User: The target is an ABM domain-containing protein from Acetobacteraceae, and the binder is a nanobody.

Target: MAGELTVIAEFETTPATYEKFLEACAYDSERSVADESGCHSFTVLSPETEADTVILVEVYTDRAAFEEHLKTPHFGVFAKAVKDLEIKERSVRFLKKRAP

Starting design: EVQLVESGGGVVQPGGSLRLSCAASGFIDIINVVYWYRQAAGIERELIASIRFTGFTSYVDSVKGRFTISRDNSENTMYLQMNSLRAEDTGLYYCTAWVSGFRGNVLVSPEEYWGQGTLVTVSS

Predicted complex (target, then binder):
């Protein structure tokens, strides 16, 4: 069974870039869910006690659906925001779903 | 217009190494992702490696541990380091890129670009 792919990405901002980066993440989230049949959810999270940190939890049909996400206009817009705001990506993890 | 130019192909003995380059030129905004493909004679192109704009990489099983994709942030050049080469690695190697073009902060195009290929021959 080709299982769902979960992607967890963690980013580090500065206090000055945090709000603008959240806006970029929200846009990517909204467009991904709306325009990609293979993107099931795209959740933007901030840790309760850690400042200047944004975590994205993304769920795709499979790895191919994730690769299609990278080819979208809204991913390009997100990538530009990361570059312009000099956001640091701490990690990206790919996970297989084993239980709800 | 973006152009991709591969280089670094050649003839090498089994067990040897080669380093391929994929240089992107033109009006370069955001490279979403770069892929490396290879094509042996009489076979369809095979995706072998990718690198995303954040630097995250992935590989197919047949090259994992032997090939390393990387990039030079300042020059829009991607590399494929190929070690422990085998006869089955012989083929024409292509890079491709998905590029997002901007005017100011406004996206005006996503475009796919392909290089012309560079030949790798592994012969005993």
């Amino acid at each position: 069974m080709a299982g769902e792919l979960t992607v967890i990405a963690e980013f580090e901002t500065t206090p000055a870039t945090y709000e603008k980066f959240l806006e970029a993440c929200a846009y990517d989230s909204e467009r991904s869910v709306a325009d990609e049949s293979g993107c099931h959810s795209f959740t933007v999270l901030s840790p309760e006690t850690e400042a200047d940190t944004v975590i994205l939890v993304e769920v795709y049909t499979d790895r191919a659906a994730f690769e299609e996400h990278l080819k979208t206009p809204h991913f390009g817009v997100f990538a530009k925001a990361v570059k312009d705001l000099e956001i640091k990506e701490r990690s990206v993890r790919f996970l297989k779903k084993r239980a709800p | 217009e973006v152009q991709l130019v591969e280089s670094g192909g050649g003839v090498v003995q089994p067990g040897g190494s080669l380093r391929l380059s994929c240089a992107a030129s033109g009006f370069i905004d955001i490279i979403n992702v770069v892929y490396w493909y290879r094509q042996a004679a009489g076979i369809e192109r095979e995706l072998i490696a990718s690198i995303r704009f954040t630097g995250f990489t992935s590989y197919v099983d047949s090259v994992k541990g032997r090939f390393t994709i990387s990039r030079d942030n300042s020059e829009n050049t991607m590399y494929l380091q190929m070690n422990s080469l085998r006869a089955e690695d012989t083929g024409l190697y292509y890079c491709t890129a998905w590029v997002s073009g901007f005017r100011g902060n406004v996206l005006v195009s996503p475009e796919e670009y392909w290089g012309q290929g560079t030949l790798v021959t592994v012969s005993s």

How does this design sit on the target?

Advisor: It lies across a mostly helical surface. In CDR1, binder Ile30 touches target Ala79, Lys80 and Lys83, while binder Asn32 and Tyr35 hydrogen-bond to the target's Leu70 backbone and Glu67, respectively. In CDR2, binder Phe53 meets a hydrophobic patch around target Phe75, and binder Phe56 reaches strand residues Val92 and Phe94 of the target. CDR3 covers target Lys71, Pro73, Val77 and Lys80. Numbering is sequential along each chain, not by an antibody scheme.

None of these binders has been made or assayed; structures and outcomes alike are computed.

User: With that as the parent sequence, what do Phe53→Ser and Asn105→Trp do?

Advisor: Predicted binding is much weaker, so the parent sequence stays. Binder Phe53 nestles among target Phe75, Phe78, Ala79 and Val82, whereas binder Asn105 only grazes target Lys80. The variant cannot be placed reliably. A small, polar serine probably leaves the hydrophobic patch uncovered, though the tryptophan may also contribute.

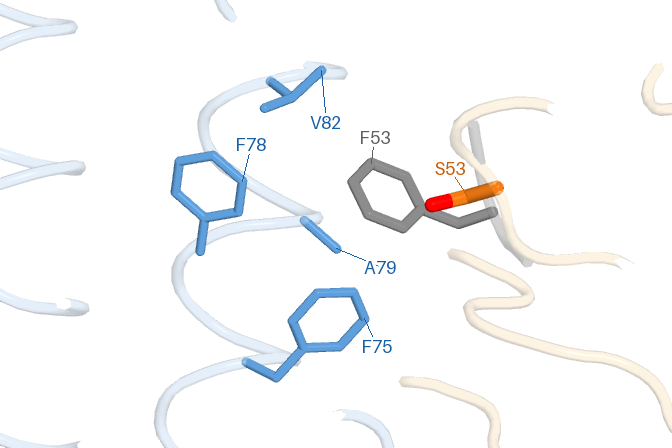
Phe53→Ser laid onto the parent's pose, with the old side chain gray, the new one orange, and target Phe75, Phe78, Ala79 and Val82 blue. The close-ups each come from a single predicted structure, whose polar contacts are dashed; the description keeps to bonds found in a majority of the models.

User: What about Tyr35→His with Phe53→Leu?

Advisor: The calculation strongly disfavors the pair and yields no trustworthy pose. Histidine may be too short to keep binder Tyr35's hydrogen bond to target Glu67. Leucine is hydrophobic, but offers the target's Phe75 patch less surface than a ring does.

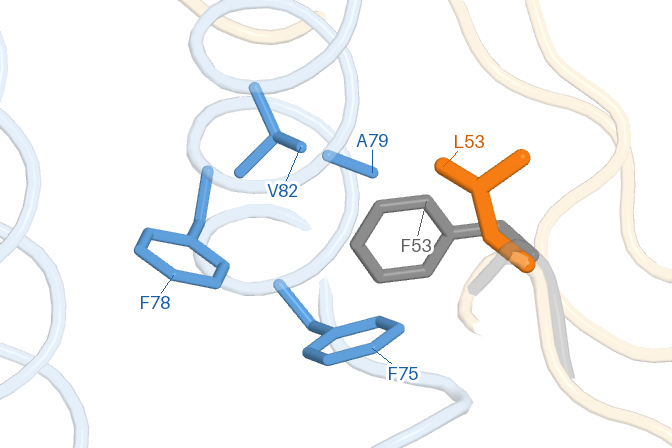
Phe53→Leu overlaid on the parent's pose, beside target Phe75, Phe78, Ala79 and Val82.

User: And Arg52→Tyr with Asn105→Ser?

Advisor: This trial is inferior by the score. Binder Tyr52 removes a positive charge near target Arg63 and hydrogen-bonds to target Glu67, while binder Ser105 makes no lasting contact. However, binder positions 52, 53 and 56 lose target Phe66, Phe78 and Val92, respectively, which may outweigh the new bond.

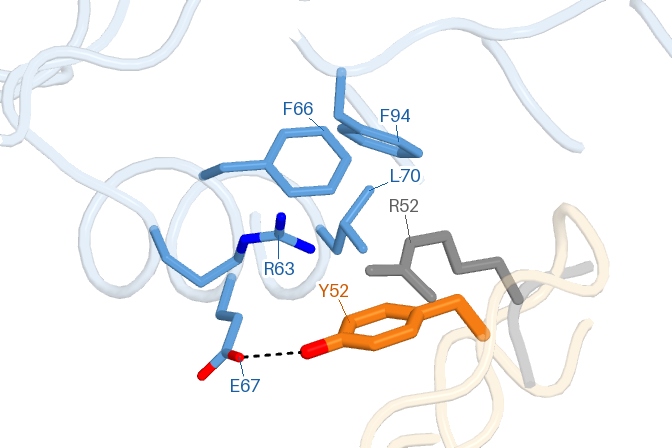
Arg52→Tyr among target Arg63, Phe66, Glu67 and Leu70.

User: How do Ser100→Lys and Phe102→Asp fare?

Advisor: They are expected to hurt badly. Binder Ser100 skims target Gly76, and binder Phe102 rests against target Lys80. Aspartate could in principle pair with that lysine, but no dependable pose emerges. Losing the ring or crowding the helix with a long side chain could be responsible.

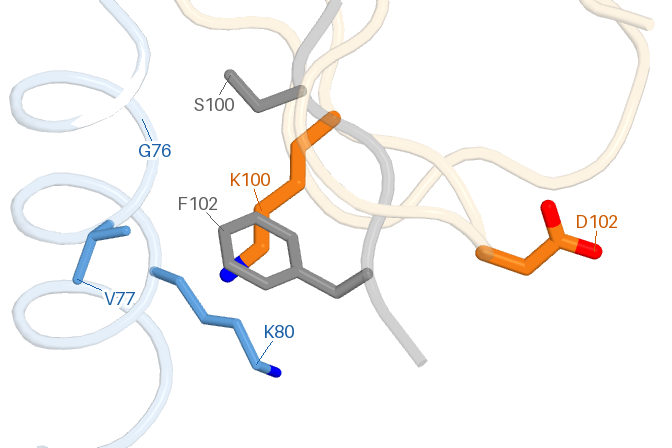
Phe102→Asp and Ser100→Lys laid onto the parent's pose, near target Gly76, Val77 and Lys80.

User: What happens with Ile30→Leu and Tyr35→Leu?

Advisor: Predicted binding is far weaker, and the binder's placement is uncertain. Binder Leu30 shifts a branch point beside target Ala79, Lys80 and Lys83. Binder Leu35 has no hydroxyl to offer target Glu67, plausibly the greater loss.

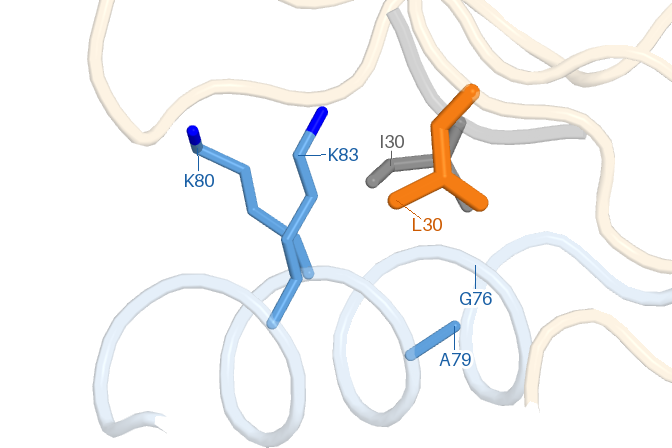
Ile30→Leu beside target Ala79, Lys80 and Lys83.

User: What about Trp98→Tyr and Pro110→Leu?

Advisor: They are predicted to improve binding, and both enter the parent sequence. Binder Tyr98 keeps the tryptophan's contact with target Lys71. Binder Leu110 covers target Thr72 as well as Pro73, which proline already touches. That wider coverage may help, but other contacts also move: binder Phe56 trades target Phe94 for Ser91, and binder Leu107 leaves target Val77.

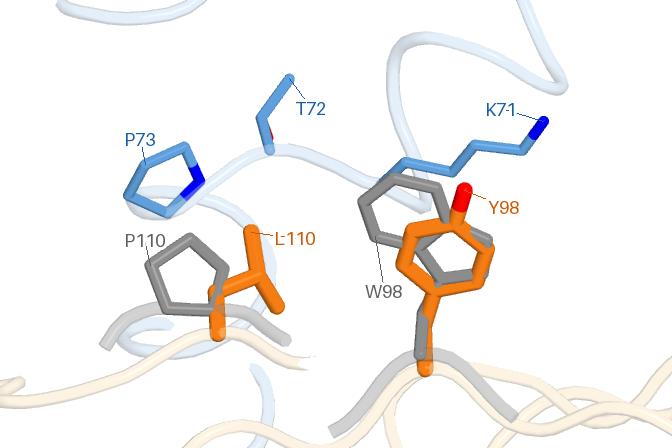
Pro110→Leu and Trp98→Tyr against target Lys71, Thr72 and Pro73.

User: From there, what do Phe56→Met and Tyr98→Phe do?

Advisor: Predicted binding is essentially unchanged, and neither is kept. Binder Phe56 lies along target Glu89 through Val92, whereas methionine touches target Val92 and Phe94. Binder Phe98 still meets target Lys71, suggesting that the tyrosine's hydroxyl matters little.

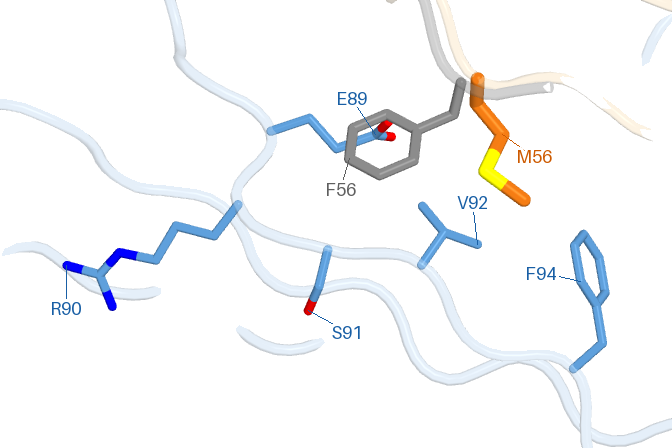
Phe56→Met beside target Glu89, Arg90, Ser91, Val92 and Phe94.

User: And Tyr98→Asp with Asn105→Trp?

Advisor: This variant is far inferior by the score, with no convincing placement. Aspartate removes the ring lying against target Lys71, and tryptophan adds bulk where binder Asn105 just brushes target Lys80 and Asp84. Either could disturb the fit.

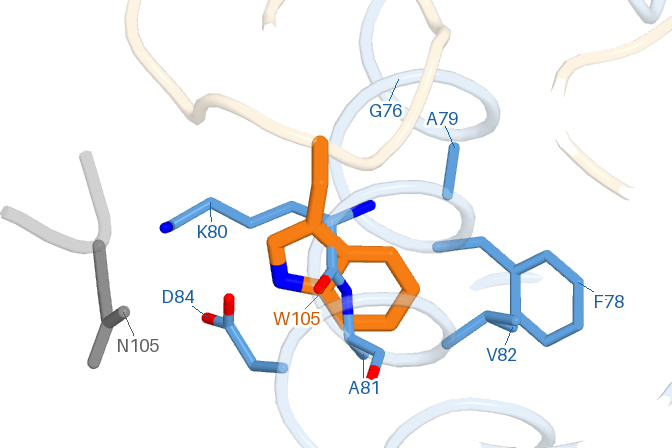
Asn105→Trp overlaid on the parent's pose, near target Lys80, Asp84 and their neighbors.

User: How about Arg52→Gly and Phe53→Ile?

Advisor: The calculation disfavors them. In the current parent sequence, binder Arg52 touches target Leu70 and forms a salt bridge with target Glu89; glycine does neither. Binder Ile53 keeps target Phe75 and Ala79 but misses Phe78 and Val82. Binder Phe56 picks up target Phe66 and Leu70, apparently without making up the difference.

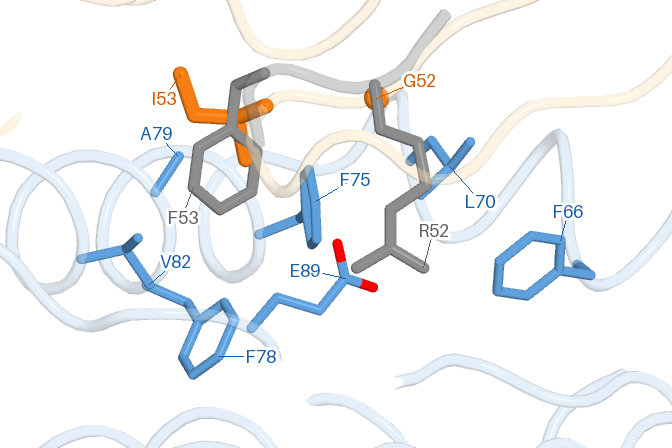
Phe53→Ile and Arg52→Gly with target Leu70, Phe75, Phe78, Val82 and Glu89.

User: What comes of Arg52→Tyr with Phe102→Leu?

Advisor: They are predicted to impair binding severely, leaving the pose unresolved. Tyrosine cannot replace the salt bridge to target Glu89, and leucine may cover target Gly76, Val77 and Lys80 less well than binder Phe102's flat ring.

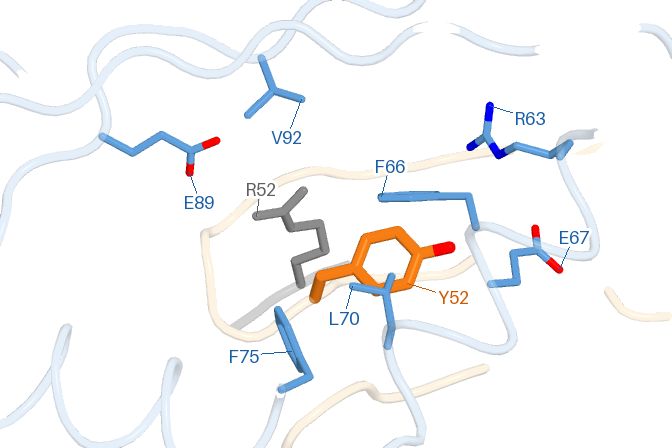
Arg52→Tyr amid target Arg63, Glu67, Leu70 and Glu89.

User: And Val34→Met with Asn105→Asp?

Advisor: Predicted binding is stronger, and both carry forward. Binder Asp105 turns a glancing contact with target Lys80 into a salt bridge, despite the like charge of target Asp84 nearby. Binder Ser50 gains a hydrogen bond to target Glu67. Neither side chain at binder position 34 steadily touches the target, but methionine could act indirectly, so the credit cannot be divided.

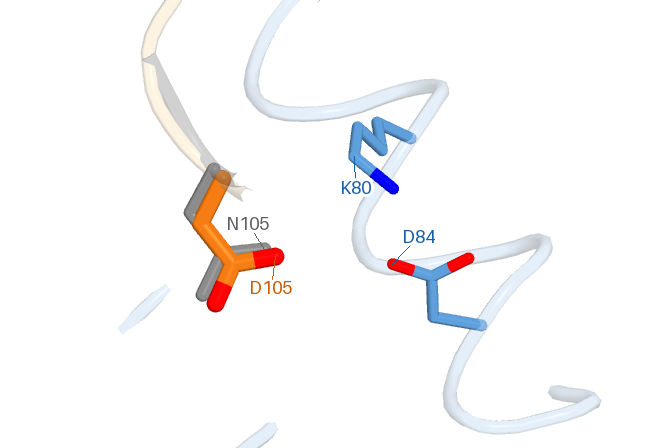
Asn105→Asp near target Lys80 and Asp84.

User: What do Ser58→Thr and Gly101→Tyr do?

Advisor: The calculation favors them, and this becomes the parent sequence. Binder position 58 exchanges a hydrogen bond to target Arg63 for packing against target Phe94, plausibly through threonine's extra methyl group. Binder position 101 has no steady contact before or after, and binder Ser50's hydrogen bond disappears. The contacts explain the gain only partly.

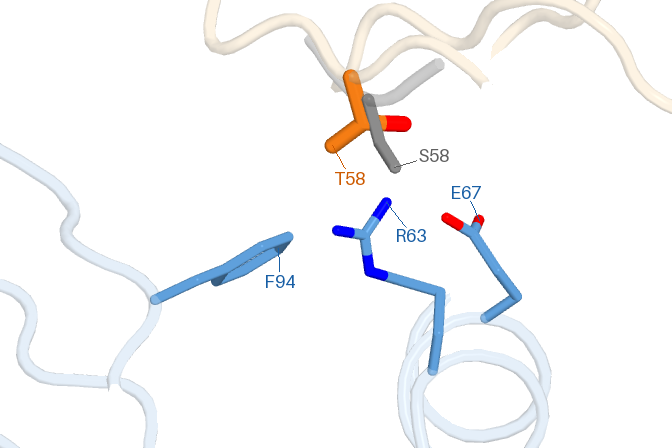
Ser58→Thr with target Arg63, Glu67 and Phe94.

User: How do Phe56→Trp and Ser100→Glu compare with that?

Advisor: They are far inferior by the score, and no reliable complex emerges. Tryptophan may be too large for binder Phe56's place on target Val92 and Phe94. Alternatively, glutamate may crowd target Gly76, as lysine might at the same binder position.

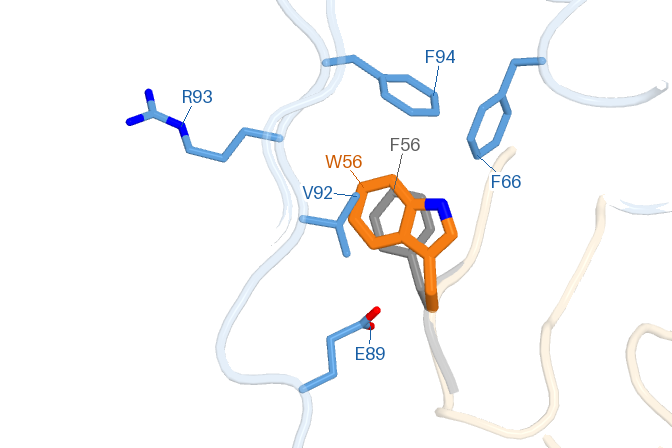
Phe56→Trp laid onto the parent's pose, near target Phe66, Val92 and Phe94.

User: What about Thr54→Asn and Phe102→Glu?

Advisor: Predicted binding is much weaker. Binder Asn54 keeps the hydrogen bond to target Glu89 but loses threonine's packing there. Binder Glu102 forms a salt bridge with target Lys80, giving up the ring's coverage of target Gly76, Val77 and Lys80. Contacts with target Phe78 and Pro73 are also lost elsewhere. An exposed charge pair seems poor compensation for so much packing.

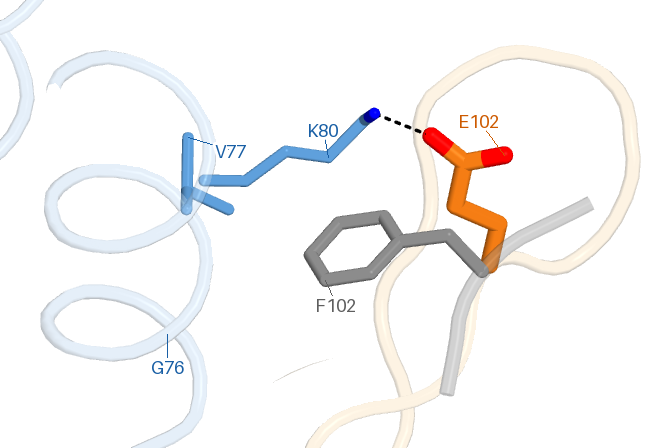
Phe102→Glu against target Gly76, Val77 and Lys80.

User: And Ile30→Leu with Thr58→Val?

Advisor: The trial is about level by the score, so the parent sequence stands. Binder Leu30 keeps target Ala79 and Lys80 but not Lys83, and binder Phe53 loses target Phe78. Binder Val58 touches target Phe94 as threonine does, suggesting that this contact needs no hydroxyl.

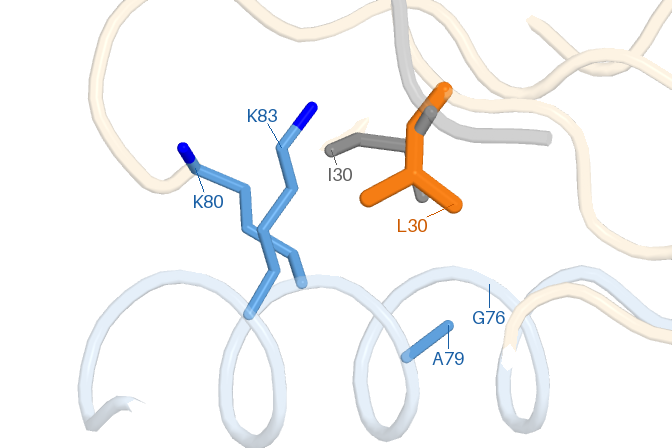
Ile30→Leu near target Gly76, Ala79, Lys80 and Lys83.

User: What happens with Asp29→Tyr and Ile30→Asp?

Advisor: They are expected to hurt. Binder Tyr29 makes a backbone hydrogen bond with target Lys83, which binder Asp29 hardly reaches, and binder Asp30 forms a salt bridge with the same lysine. Yet isoleucine's packing against target Ala79, Lys80 and Lys83 vanishes, and binder Phe53 and Phe102 lose target Phe78 and Gly76, respectively. Again, packing appears to be worth more.

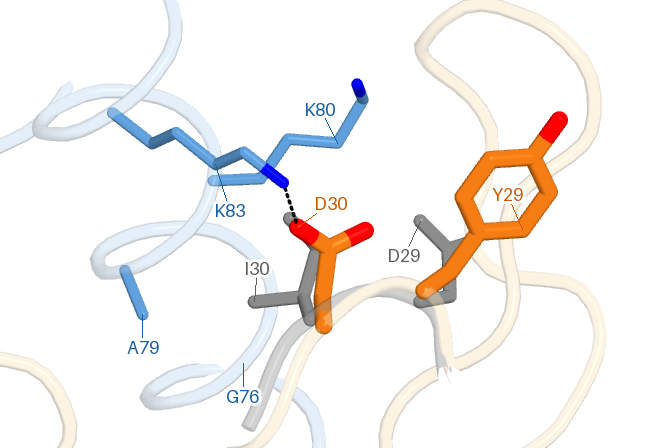
Ile30→Asp and Asp29→Tyr beside target Ala79, Lys80 and Lys83.

User: How about Phe56→Val and Phe102→Tyr?

Advisor: The calculation heavily disfavors them. Binder Val56 still touches target Val92 and Phe94. Binder Tyr102 stays against target Lys80 and hydrogen-bonds to the backbone of target Gly76 and Val77 instead of packing there. These contacts do not explain so large a drop, though valine's smaller surface or the cost of burying a hydroxyl might.

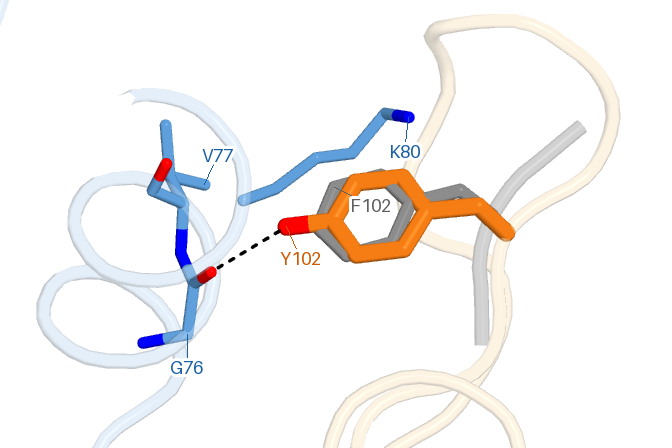
Phe102→Tyr with target Gly76, Val77 and Lys80.

User: And Asn32→Leu with Tyr35→Ser?

Advisor: They are predicted to impair binding greatly. Binder Leu32 touches target Phe75 and Gly76 but cannot make asparagine's hydrogen bonds to the backbone of target Leu70 and Thr72. Binder Ser35 loses tyrosine's hold on target Glu67 and Lys71. Together, the substitutions probably strip CDR1 of its polar anchors.

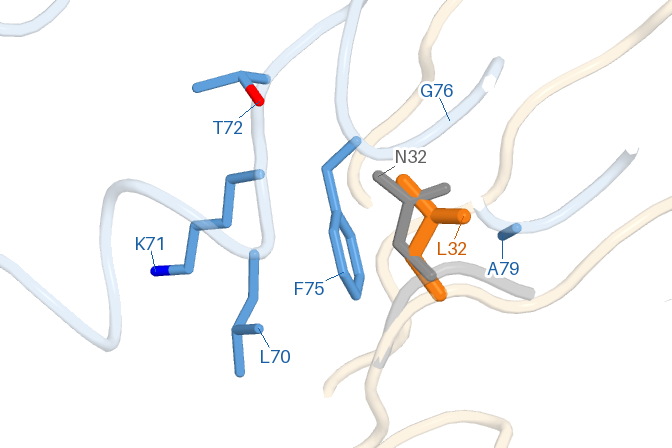
Asn32→Leu among target Leu70, Thr72, Phe75 and Gly76.

User: What do Asp29→Leu and Ile30→Leu do?

Advisor: Predicted binding is weaker. Binder Leu29 loses aspartate's faint contact with target Lys83, while binder Leu30 keeps isoleucine's partners. Binder Phe53 loses target Phe78, but binder Asp105 regains a salt bridge to target Lys80 that the parent sequence lacks. These mixed changes offer no clear cause.

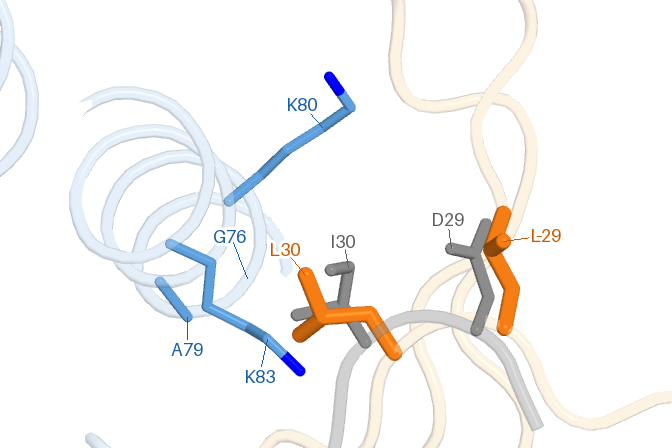
Ile30→Leu and Asp29→Leu near target Ala79, Lys80 and Lys83.

User: Which design ranks best overall?

Advisor: The one carrying Val34→Met, Ser58→Thr, Trp98→Tyr, Gly101→Tyr, Asn105→Asp and Pro110→Leu. It is far superior to the start by the score, and its interface is predicted with confidence.

Final design: EVQLVESGGGVVQPGGSLRLSCAASGFIDIINVMYWYRQAAGIERELIASIRFTGFTTYVDSVKGRFTISRDNSENTMYLQMNSLRAEDTGLYYCTAYVSYFRGDVLVSLEEYWGQGTLVTVSS

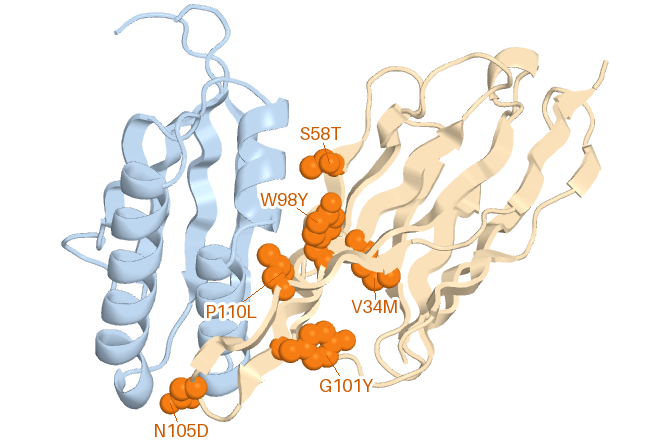
The final complex, with the target pale blue, the binder pale orange, and side chains that differ from the start as orange spheres.

User: What does this target want from a binder?

Advisor: Every trial pairs substitutions, so preferences at single positions are inferences. The predictions favor broad hydrophobic coverage of the target helix from Phe75 to Lys83, supplied by phenylalanines at binder positions 53 and 102 and an aliphatic side chain such as isoleucine at 30. They also favor keeping the polar anchors: binder Asn32 on the target backbone, binder Tyr35 on target Glu67, and binder Arg52 and Thr54 on target Glu89.

Around that core, the favored binder has an aromatic ring at 98 against target Lys71, leucine at 110 over target Thr72 and Pro73, and aspartate at 105 near target Lys80. The target strand bearing Val92 and Phe94 appears to accept phenylalanine or methionine at binder position 56, and threonine or valine at 58. Binder Met34 and Tyr101 accompany gains without a clear interface role.

The predictions argue against shrinking binder Tyr35 or Phe53, replacing Phe102, putting long charged side chains at 100 or tryptophan at 56 or 105, and trading hydrophobic packing for a salt bridge to one of the target's lysines.